# Substitutions in a minibinder against a CBS domain-containing protein

The target was a CBS domain-containing protein from Pseudomonadota.

Target sequence: MTTRLKDFATSVVVVVVPETTAYAAAQLMRRHHVGALVVVDNEQKSRPMGVLTDRDLVLALMAEGLDPEVFTAGDIMSVEPVLAHPEMDAMEAVQLMRLHRLRRLVIVDEAGRLTGIVTMEDMLELLNRELAALTTAVVGARDREFEQRA

Starting binder sequence: MDIDELFDELEERMKKYGFDPKNFPGSWQNDEDGLEVIPYYYPNADAELFYEEYEDDDYKYIFKSEEVYDEDGDFDMWEFSAKRIKKDEEEQ

A model of the two together, with the target as the first chain:
Amino acid sequence: MTTRLKDFATSVVVVVVPETTAYAAAQLMRRHHVGALVVVDNEQKSRPMGVLTDRDLVLALMAEGLDPEVFTAGDIMSVEPVLAHPEMDAMEAVQLMRLHRLRRLVIVDEAGRLTGIVTMEDMLELLNRELAALTTAVVGARDREFEQRA
Amino acid sequence: MDIDELFDELEERMKKYGFDPKNFPGSWQNDEDGLEVIPYYYPNADAELFYEEYEDDDYKYIFKSEEVYDEDGDFDMWEFSAKRIKKDEEEQ
Repeated sequence: MTTRLKDFATSVVVVVVPETTAYAAAQLMRRHHVGALVVVDNEQKSRPMGVLTDRDLVLALMAEGLDPEVFTAGDIMSVEPVLAHPEMDAMEAVQLMRLHRLRRLVIVDEAGRLTGIVTMEDMLELLNRELAALTTAVVGARDREFEQRA
Repeated sequence: MDIDELFDELEERMKKYGFDPKNFPGSWQNDEDGLEVIPYYYPNADAELFYEEYEDDDYKYIFKSEEVYDEDGDFDMWEFSAKRIKKDEEEQ
């Protein structure tokens, strides 16, 4: 596969800062229909510091009975996210997800600035498009053969 | 302006019109067609709506606040945005 991340990954990234309450973070996830947020530096919001997932909120807060208005994204986040770059091949990104057991990668440019996010769902969607194109070609070849024999 | 400057400019305008940007959640999009910052801020009731434009040689910038309503038509939240649009390639 020769598709690069910049060709299909979403550039819409839902971000919070470490000071954002877990409550506000959860509302953003609901509002934007995302399961993960990128936590960015409050002084330089282009710089990713961590990832906060809906699973993190469940395990850190609800399972522990902690107050989501007291605890913050910074308290809960997974630090040092695995980074990808826009020119990275899609299959290389899949291998990074598999190796690190991640469902998403944070995409940064050469300066380390956040440019996007890619998910396992994005990868599945890409593969599904290629499968659909192959199916269309097979149906087209069958239809031509049928017309010639009819 | 880059993304960091856009956040700073948006927050300055939020403060100017009575919104406290502290600890607000946010989102942003960055692509060749434009850059948009959309932090959400749940209201204190006494703030003012705003719409401001700014241009430099290469880009047009829009800074605004909006009221968002739910499916039933009831007030839900405030949205604040900063958008960067390339000049000469705008088709909108």

All structures and binding outcomes here were predicted by a model, and none was measured experimentally.

## Round 1

The starting design, the first parent, received p.Phe7Lys + p.Pro25Ile. Binder Phe7, on the first helix, had rested against target Lys45, and Pro25, on the first strand, against target Leu28.

Predicted affinity fell sharply, and the pair was dropped. The model could not place the variant reliably, so the loss could not be traced to either contact.

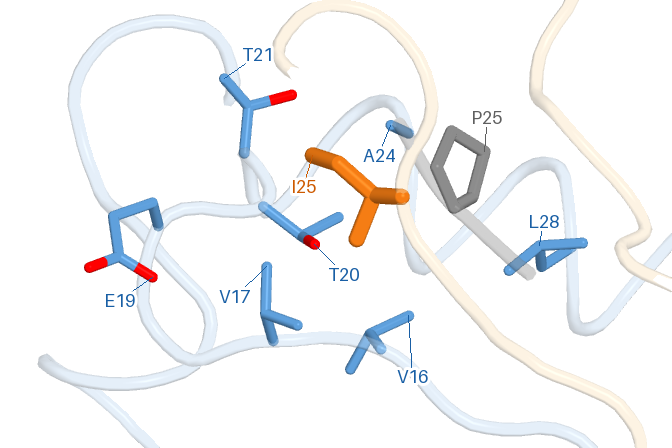
p.Pro25Ile laid onto the parent's pose near target Val16, Thr20 and Leu28, with the old side chain gray, the new one orange and target residues blue. Only one of the repeated predictions is pictured each time, with dashes for its possible hydrogen bonds; the discussion ignores those that don't recur across predictions.

## Round 2

Both substitutions in p.Gly26Gln + p.Trp28Leu lay on the binder's first strand. Gly26 and Trp28 had made backbone hydrogen bonds with target Val15 and Val13, respectively, and the tryptophan had touched target Val15, Leu114 and Thr115.

The variant scored below the parent and was discarded. Its position was uncertain, but a side chain added at glycine may have crowded the paired strands.

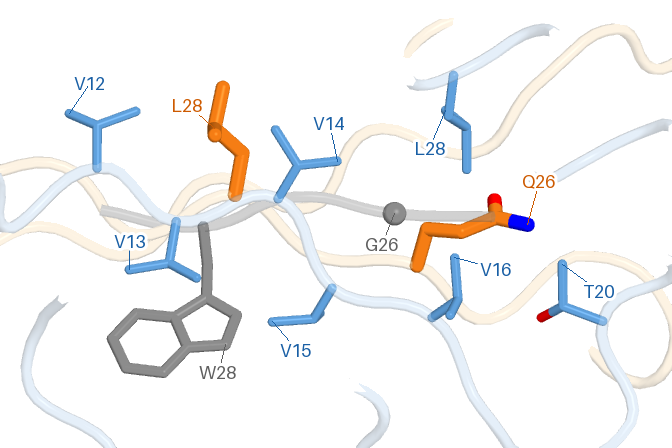
p.Gly26Gln + p.Trp28Leu beside target Val13, Val14 and Val15.

## Round 3

In p.Trp28Pro + p.Tyr42Val, the same tryptophan changed along with a binder loop tyrosine that had contacted target Gln27.

Predicted binding was reduced, and the parent stayed. No dependable complex emerged. Proline lacks a backbone amide hydrogen and fits strands poorly, so it may have disrupted pairing with target Val13.

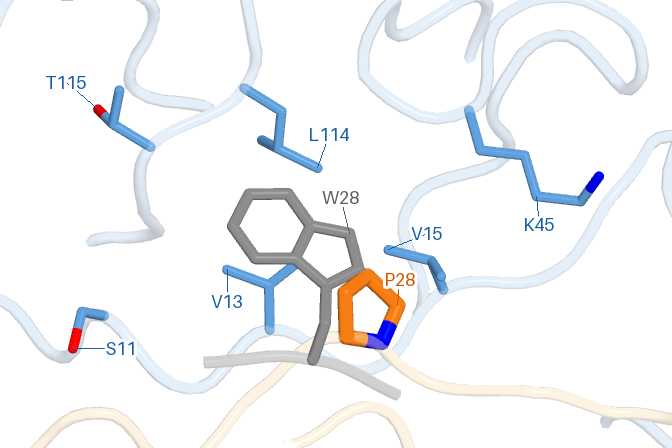
p.Trp28Pro laid onto the parent's pose near target Val13, Val15 and Leu114.

## Round 4

The pair p.Asn23Phe + p.Trp28Leu replaced a binder loop asparagine that had touched target Glu19, and the tryptophan paired with target Val13.

Predicted affinity rose, and this variant became the parent. Binder Leu28 preserved the pairing and the contacts with target Val15 and Leu114, while Phe23 found no consistent partner. Binder Phe24 now reached target Lys45, and binder Asn30 lost a hydrogen bond to target Ser11 but gained one to the Leu114 backbone. Leucine seemed sufficient for this nonpolar patch, which cast suspicion on the glutamine in round 2.

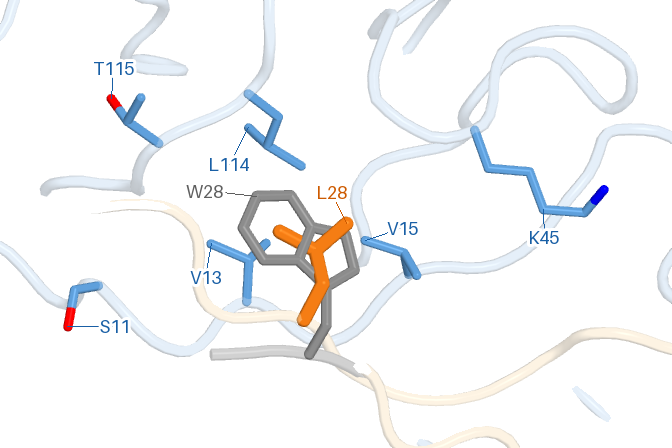
p.Trp28Leu among target Val13, Val15, Leu114 and Thr115.

## Round 5

Before p.Asp2Thr + p.Pro25Ser, Asp2 near the binder's N terminus had formed a salt bridge with target Arg113, and Pro25 had lain against target Val16 and Leu28.

The pair was predicted to be harmful and was not kept. Thr2 made no lasting contact, and Ser25 retained only target Leu28. Losing the charge pair was a plausible cause.

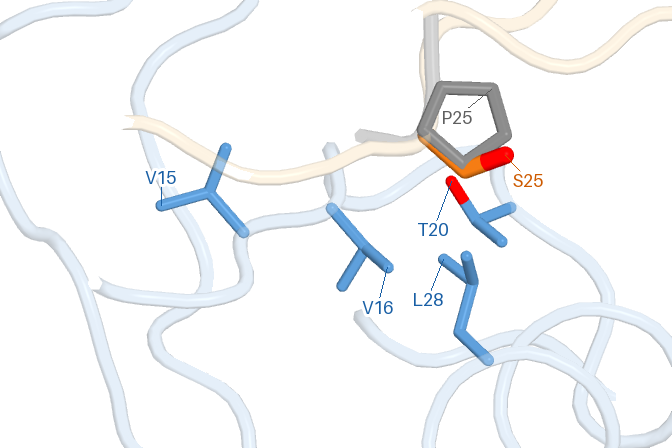
p.Pro25Ser near target Val16 and Leu28.

## Round 6

Next came p.Glu11Leu + p.Tyr40Asn. Glu11, on the binder's first helix, had formed a salt bridge with target Lys45, and Tyr40, on its second strand, had leaned on target His32.

The variant was far less likely to bind, by the model, and was set aside. It had no reliable docked position. Removing either the complementary charge or the aromatic surface could have been responsible.

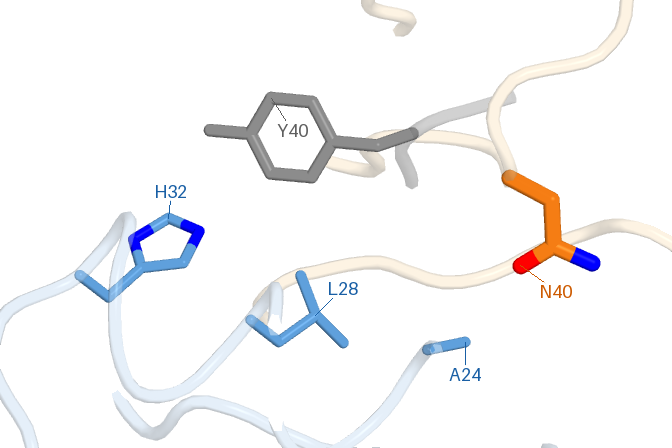
p.Tyr40Asn laid onto the parent's pose near target Ala24, Leu28 and His32.

## Round 7

With p.Phe7Val + p.Gln29Asn, two binder side chains were shortened. Phe7 had contacted target Lys45, and Gln29, on the first strand, target Val12.

This design scored far below the parent, which was retained. The binding geometry was unresolved. Both rounds that removed Phe7 fared badly, suggesting that its ring suited the lysine's hydrocarbon stem, although neither changed it alone.

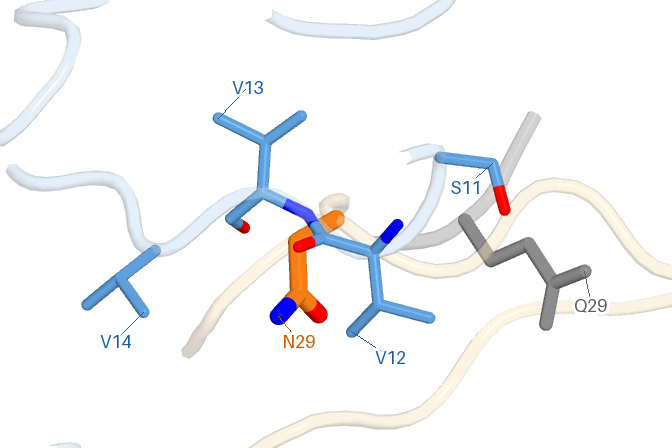
p.Gln29Asn laid onto the parent's pose beside target Ser11 and Val12.

## Round 8

The substitutions p.Phe24His + p.Pro25Ser sat where a binder loop entered the first strand. Phe24 had touched target Lys45, and Pro25 target Val16 and Leu28.

Predicted binding was improved, and both were carried forward. The His24 backbone hydrogen-bonded to target Thr20, and Ser25 kept proline's partners. Binder Phe23 gained target Val17 and Lys45, though binder Leu28 lost target Leu114. The loop may have settled into a better fit. Serine's presence here also pointed toward p.Asp2Thr as the problem in round 5.

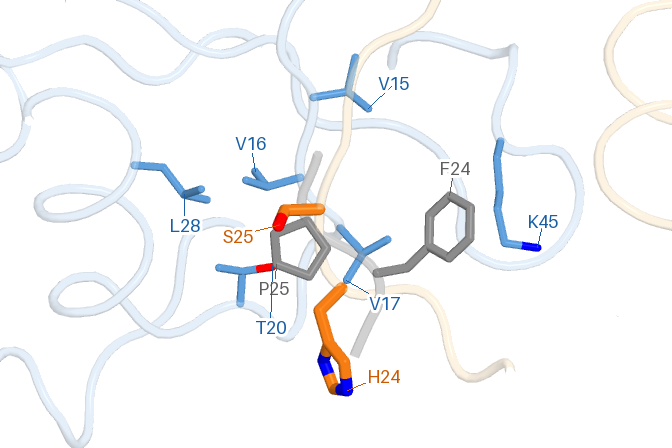
p.Phe24His + p.Pro25Ser near target Val16, Thr20, Leu28 and Lys45.

## Round 9

The pair p.Pro39Ile + p.Glu67Lys altered the binder's second and fourth strands, at residues that had made no regular contact with the target.

Predicted affinity rose greatly, making this the new parent. Neither new residue engaged the target, but binder Asp4 gained hydrogen bonds to target Gln44 and the Lys45 backbone. Direct contacts at the substituted sites did not explain the gain. Isoleucine favors strands and may have steadied the sheet, though the charge reversal could also have contributed.

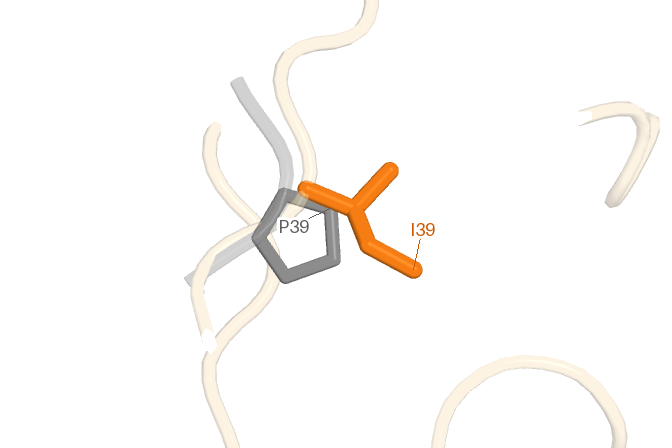
p.Pro39Ile, with no target residue near enough to draw.

## Round 10

In p.His24Trp + p.Val68Glu, the binder's loop histidine had bonded through its backbone to target Thr20, and its fourth-strand valine had grazed target Arg31.

The substitutions were predicted to be very harmful and were dropped. Trp24 covered target Val15, Val17 and Lys45, while binder Phe23 lost both valines and Glu68 had no stable partner. The Thr20 bond disappeared, as did that from binder Asp4 to target Gln44. The bulky indole may have displaced Phe23.

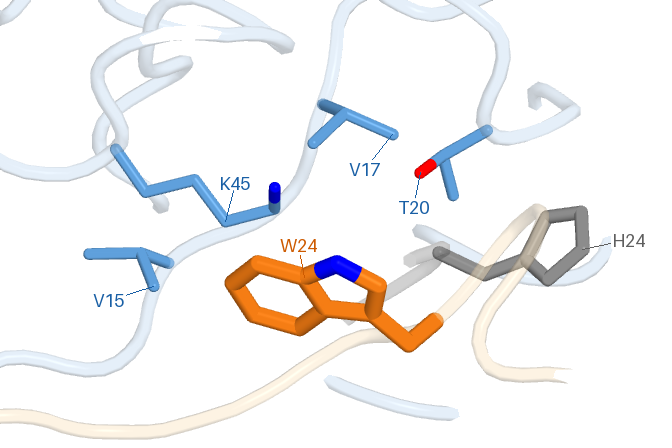
p.His24Trp among target Val15, Val17, Thr20 and Lys45.

## Round 11

The binder's first strand received p.Ser27Asn + p.Leu28Pro. Ser27 had only brushed target Val12 through Val15, whereas binder Leu28 had paired with target Val13 and, in this parent, touched Val15 and Leu114.

Predicted binding was greatly reduced, so the parent stood. The binder docked differently, with Asn27 hydrogen-bonded to target Thr20 and Pro28 against target Leu28. As in round 3, proline probably spoiled the strand pairing.

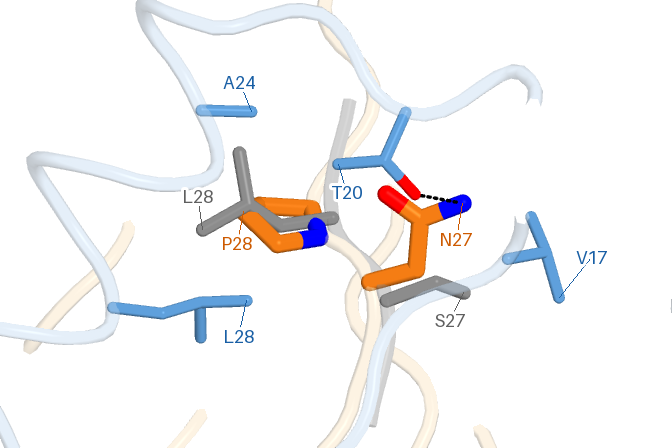
p.Ser27Asn + p.Leu28Pro near target Thr20 and Leu28, with the parent laid onto the new pose.

## Round 12

Before p.Phe23Leu + p.Met77Tyr, binder Phe23 had spanned target Val15, Val17 and Lys45, and Met77, on the fifth strand, had lain along target Arg31.

The variant scored below the parent and was not adopted. Leu23 held no steady contact, and Tyr77 merely skimmed Arg31. Binder Tyr42 reached that arginine, but hydrogen bonds to target Gln44 and His32 were lost. Branched leucine may have fitted the patch poorly, or rigid tyrosine may have followed the arginine less well than methionine.

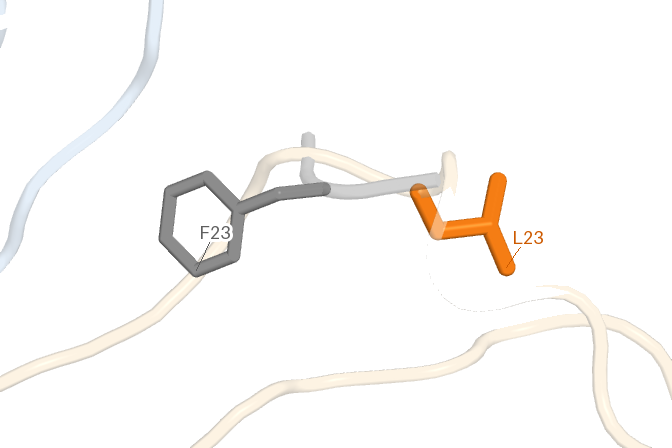
p.Phe23Leu with the parent laid onto the new pose and no target residue near enough to draw.

## Round 13

This round combined p.Asn30Leu + p.Val68Gln. Asn30, on the binder's first strand, had hydrogen-bonded to the backbone of target Leu114, and Val68 had lightly touched target Arg31.

Predicted affinity fell, leaving the parent in place. Leu30 rested on target Thr115, and Gln68 made no persistent contact. Binder Leu28 shifted from target Val15 to Val13, and the bond to target Gln44 was lost. Leucine's side chain cannot hydrogen-bond, which may have loosened this end of the strand.

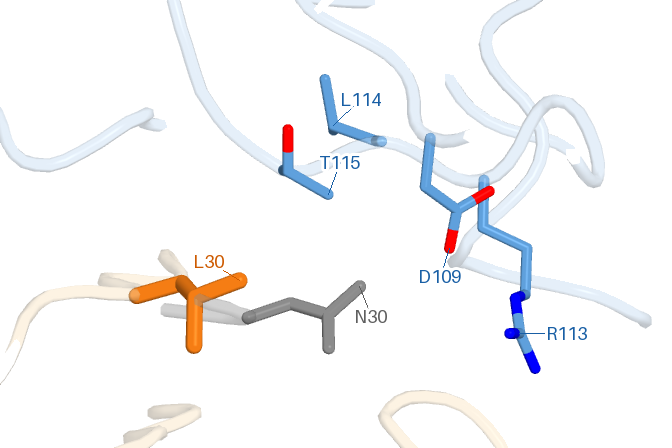
p.Asn30Leu near target Arg113, Leu114 and Thr115.

## Round 14

The pair p.Phe23Gln + p.Asp76Met replaced the binder ring lying on target Val15, Val17 and Lys45, and a fifth-strand aspartate salt-bridged to target Arg31.

By the model, the variant was much less likely to bind, and it was discarded. Gln23 kept only Lys45, and Met76 scarcely reached target Gln27 and Arg31. Gains elsewhere, including a backbone bond from binder His24 to target Val17, apparently could not offset the lost packing, salt bridge and bond to target Gln44.

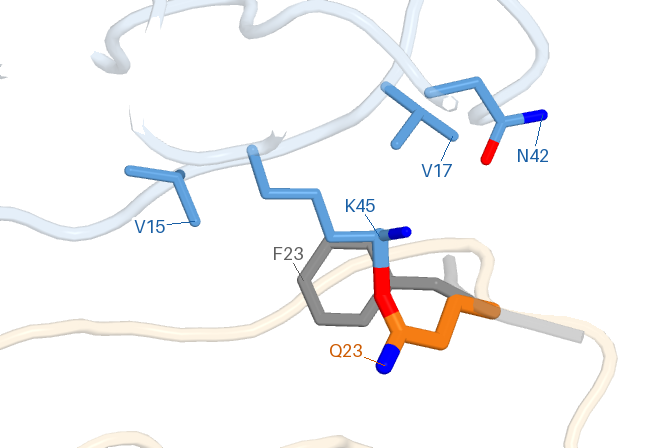
p.Phe23Gln near target Val15, Val17 and Lys45.

## Round 15

In p.Asp2Asn + p.Phe23Met, the same ring changed together with binder Asp2, the salt-bridge partner of target Arg113.

Predicted binding was essentially unchanged, and the parent was kept. Asn2 still touched Arg113, now joined by binder Ile3, while Met23 contacted only target Lys45. Neither the salt bridge nor the ring therefore seemed indispensable. Round 5 may have suffered more from losing the arginine contact than from losing the charge.

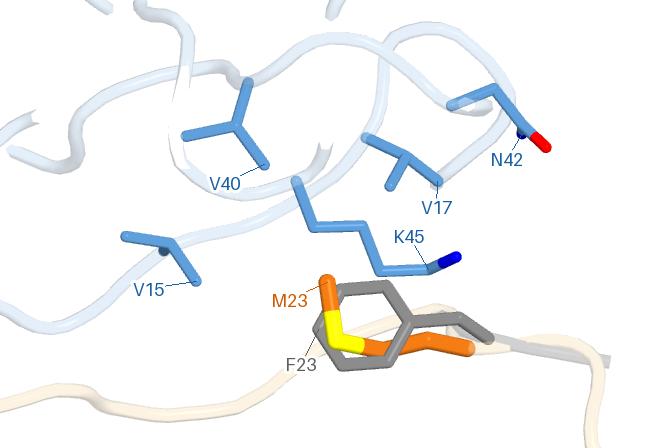
p.Phe23Met near target Val15, Val17 and Lys45.

## The final design

The best design came from round 9 and scored far above the start. It carried p.Asn23Phe + p.Phe24His + p.Pro25Ser + p.Trp28Leu + p.Pro39Ile + p.Glu67Lys, and its interface was predicted with confidence.

Final binder sequence: MDIDELFDELEERMKKYGFDPKFHSGSLQNDEDGLEVIIYYYPNADAELFYEEYEDDDYKYIFKSEKVYDEDGDFDMWEFSAKRIKKDEEEQ

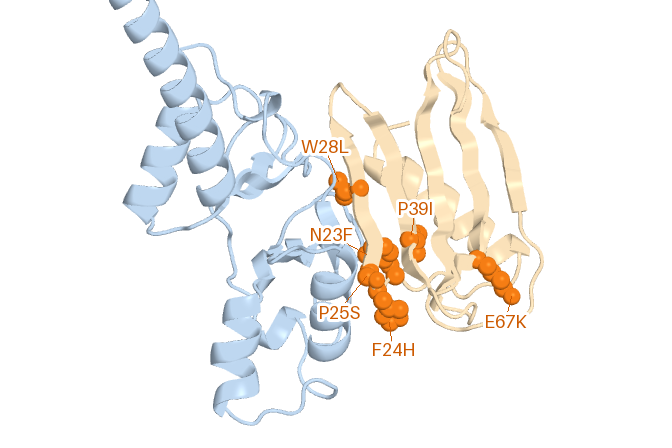
The final complex, with the target pale blue, the binder pale orange and side chains that differ from the start as orange spheres.

## What the predictions favored

The predictions favored a binder strand paired with target Val13 and Val15, with glycine at binder position 26, a nonpolar side chain such as leucine at 28, and a hydrogen-bonding asparagine at 30. In the preceding loop, Phe23 covered target Val15, Val17 and Lys45 when accompanied by His24 and Ser25, although methionine appeared tolerable at 23. Away from the interface, binder Ile39 and Lys67 were favored as a pair.

On one flank, binder Phe7 and Glu11 offered target Lys45 an aromatic face and a negative charge, and aspartate or asparagine at position 2 met target Arg113. Binder Asp4 hydrogen-bonded to the target loop from Gln44 to Ser46, and several poorer variants lost its Gln44 bond. On the other flank, aromatic Tyr40 met target Leu28 and His32, while acidic Asp76 and flexible Met77 held target Arg31.

Because substitutions always came in pairs, individual preferences remained inferences. The predictions argued against binder variants with proline at 28, glutamine at 26, tryptophan at 24, leucine at 30, or leucine or glutamine at 23. They also disfavored those that stripped aromatic or acidic partners from target Lys45, Arg31 and His32.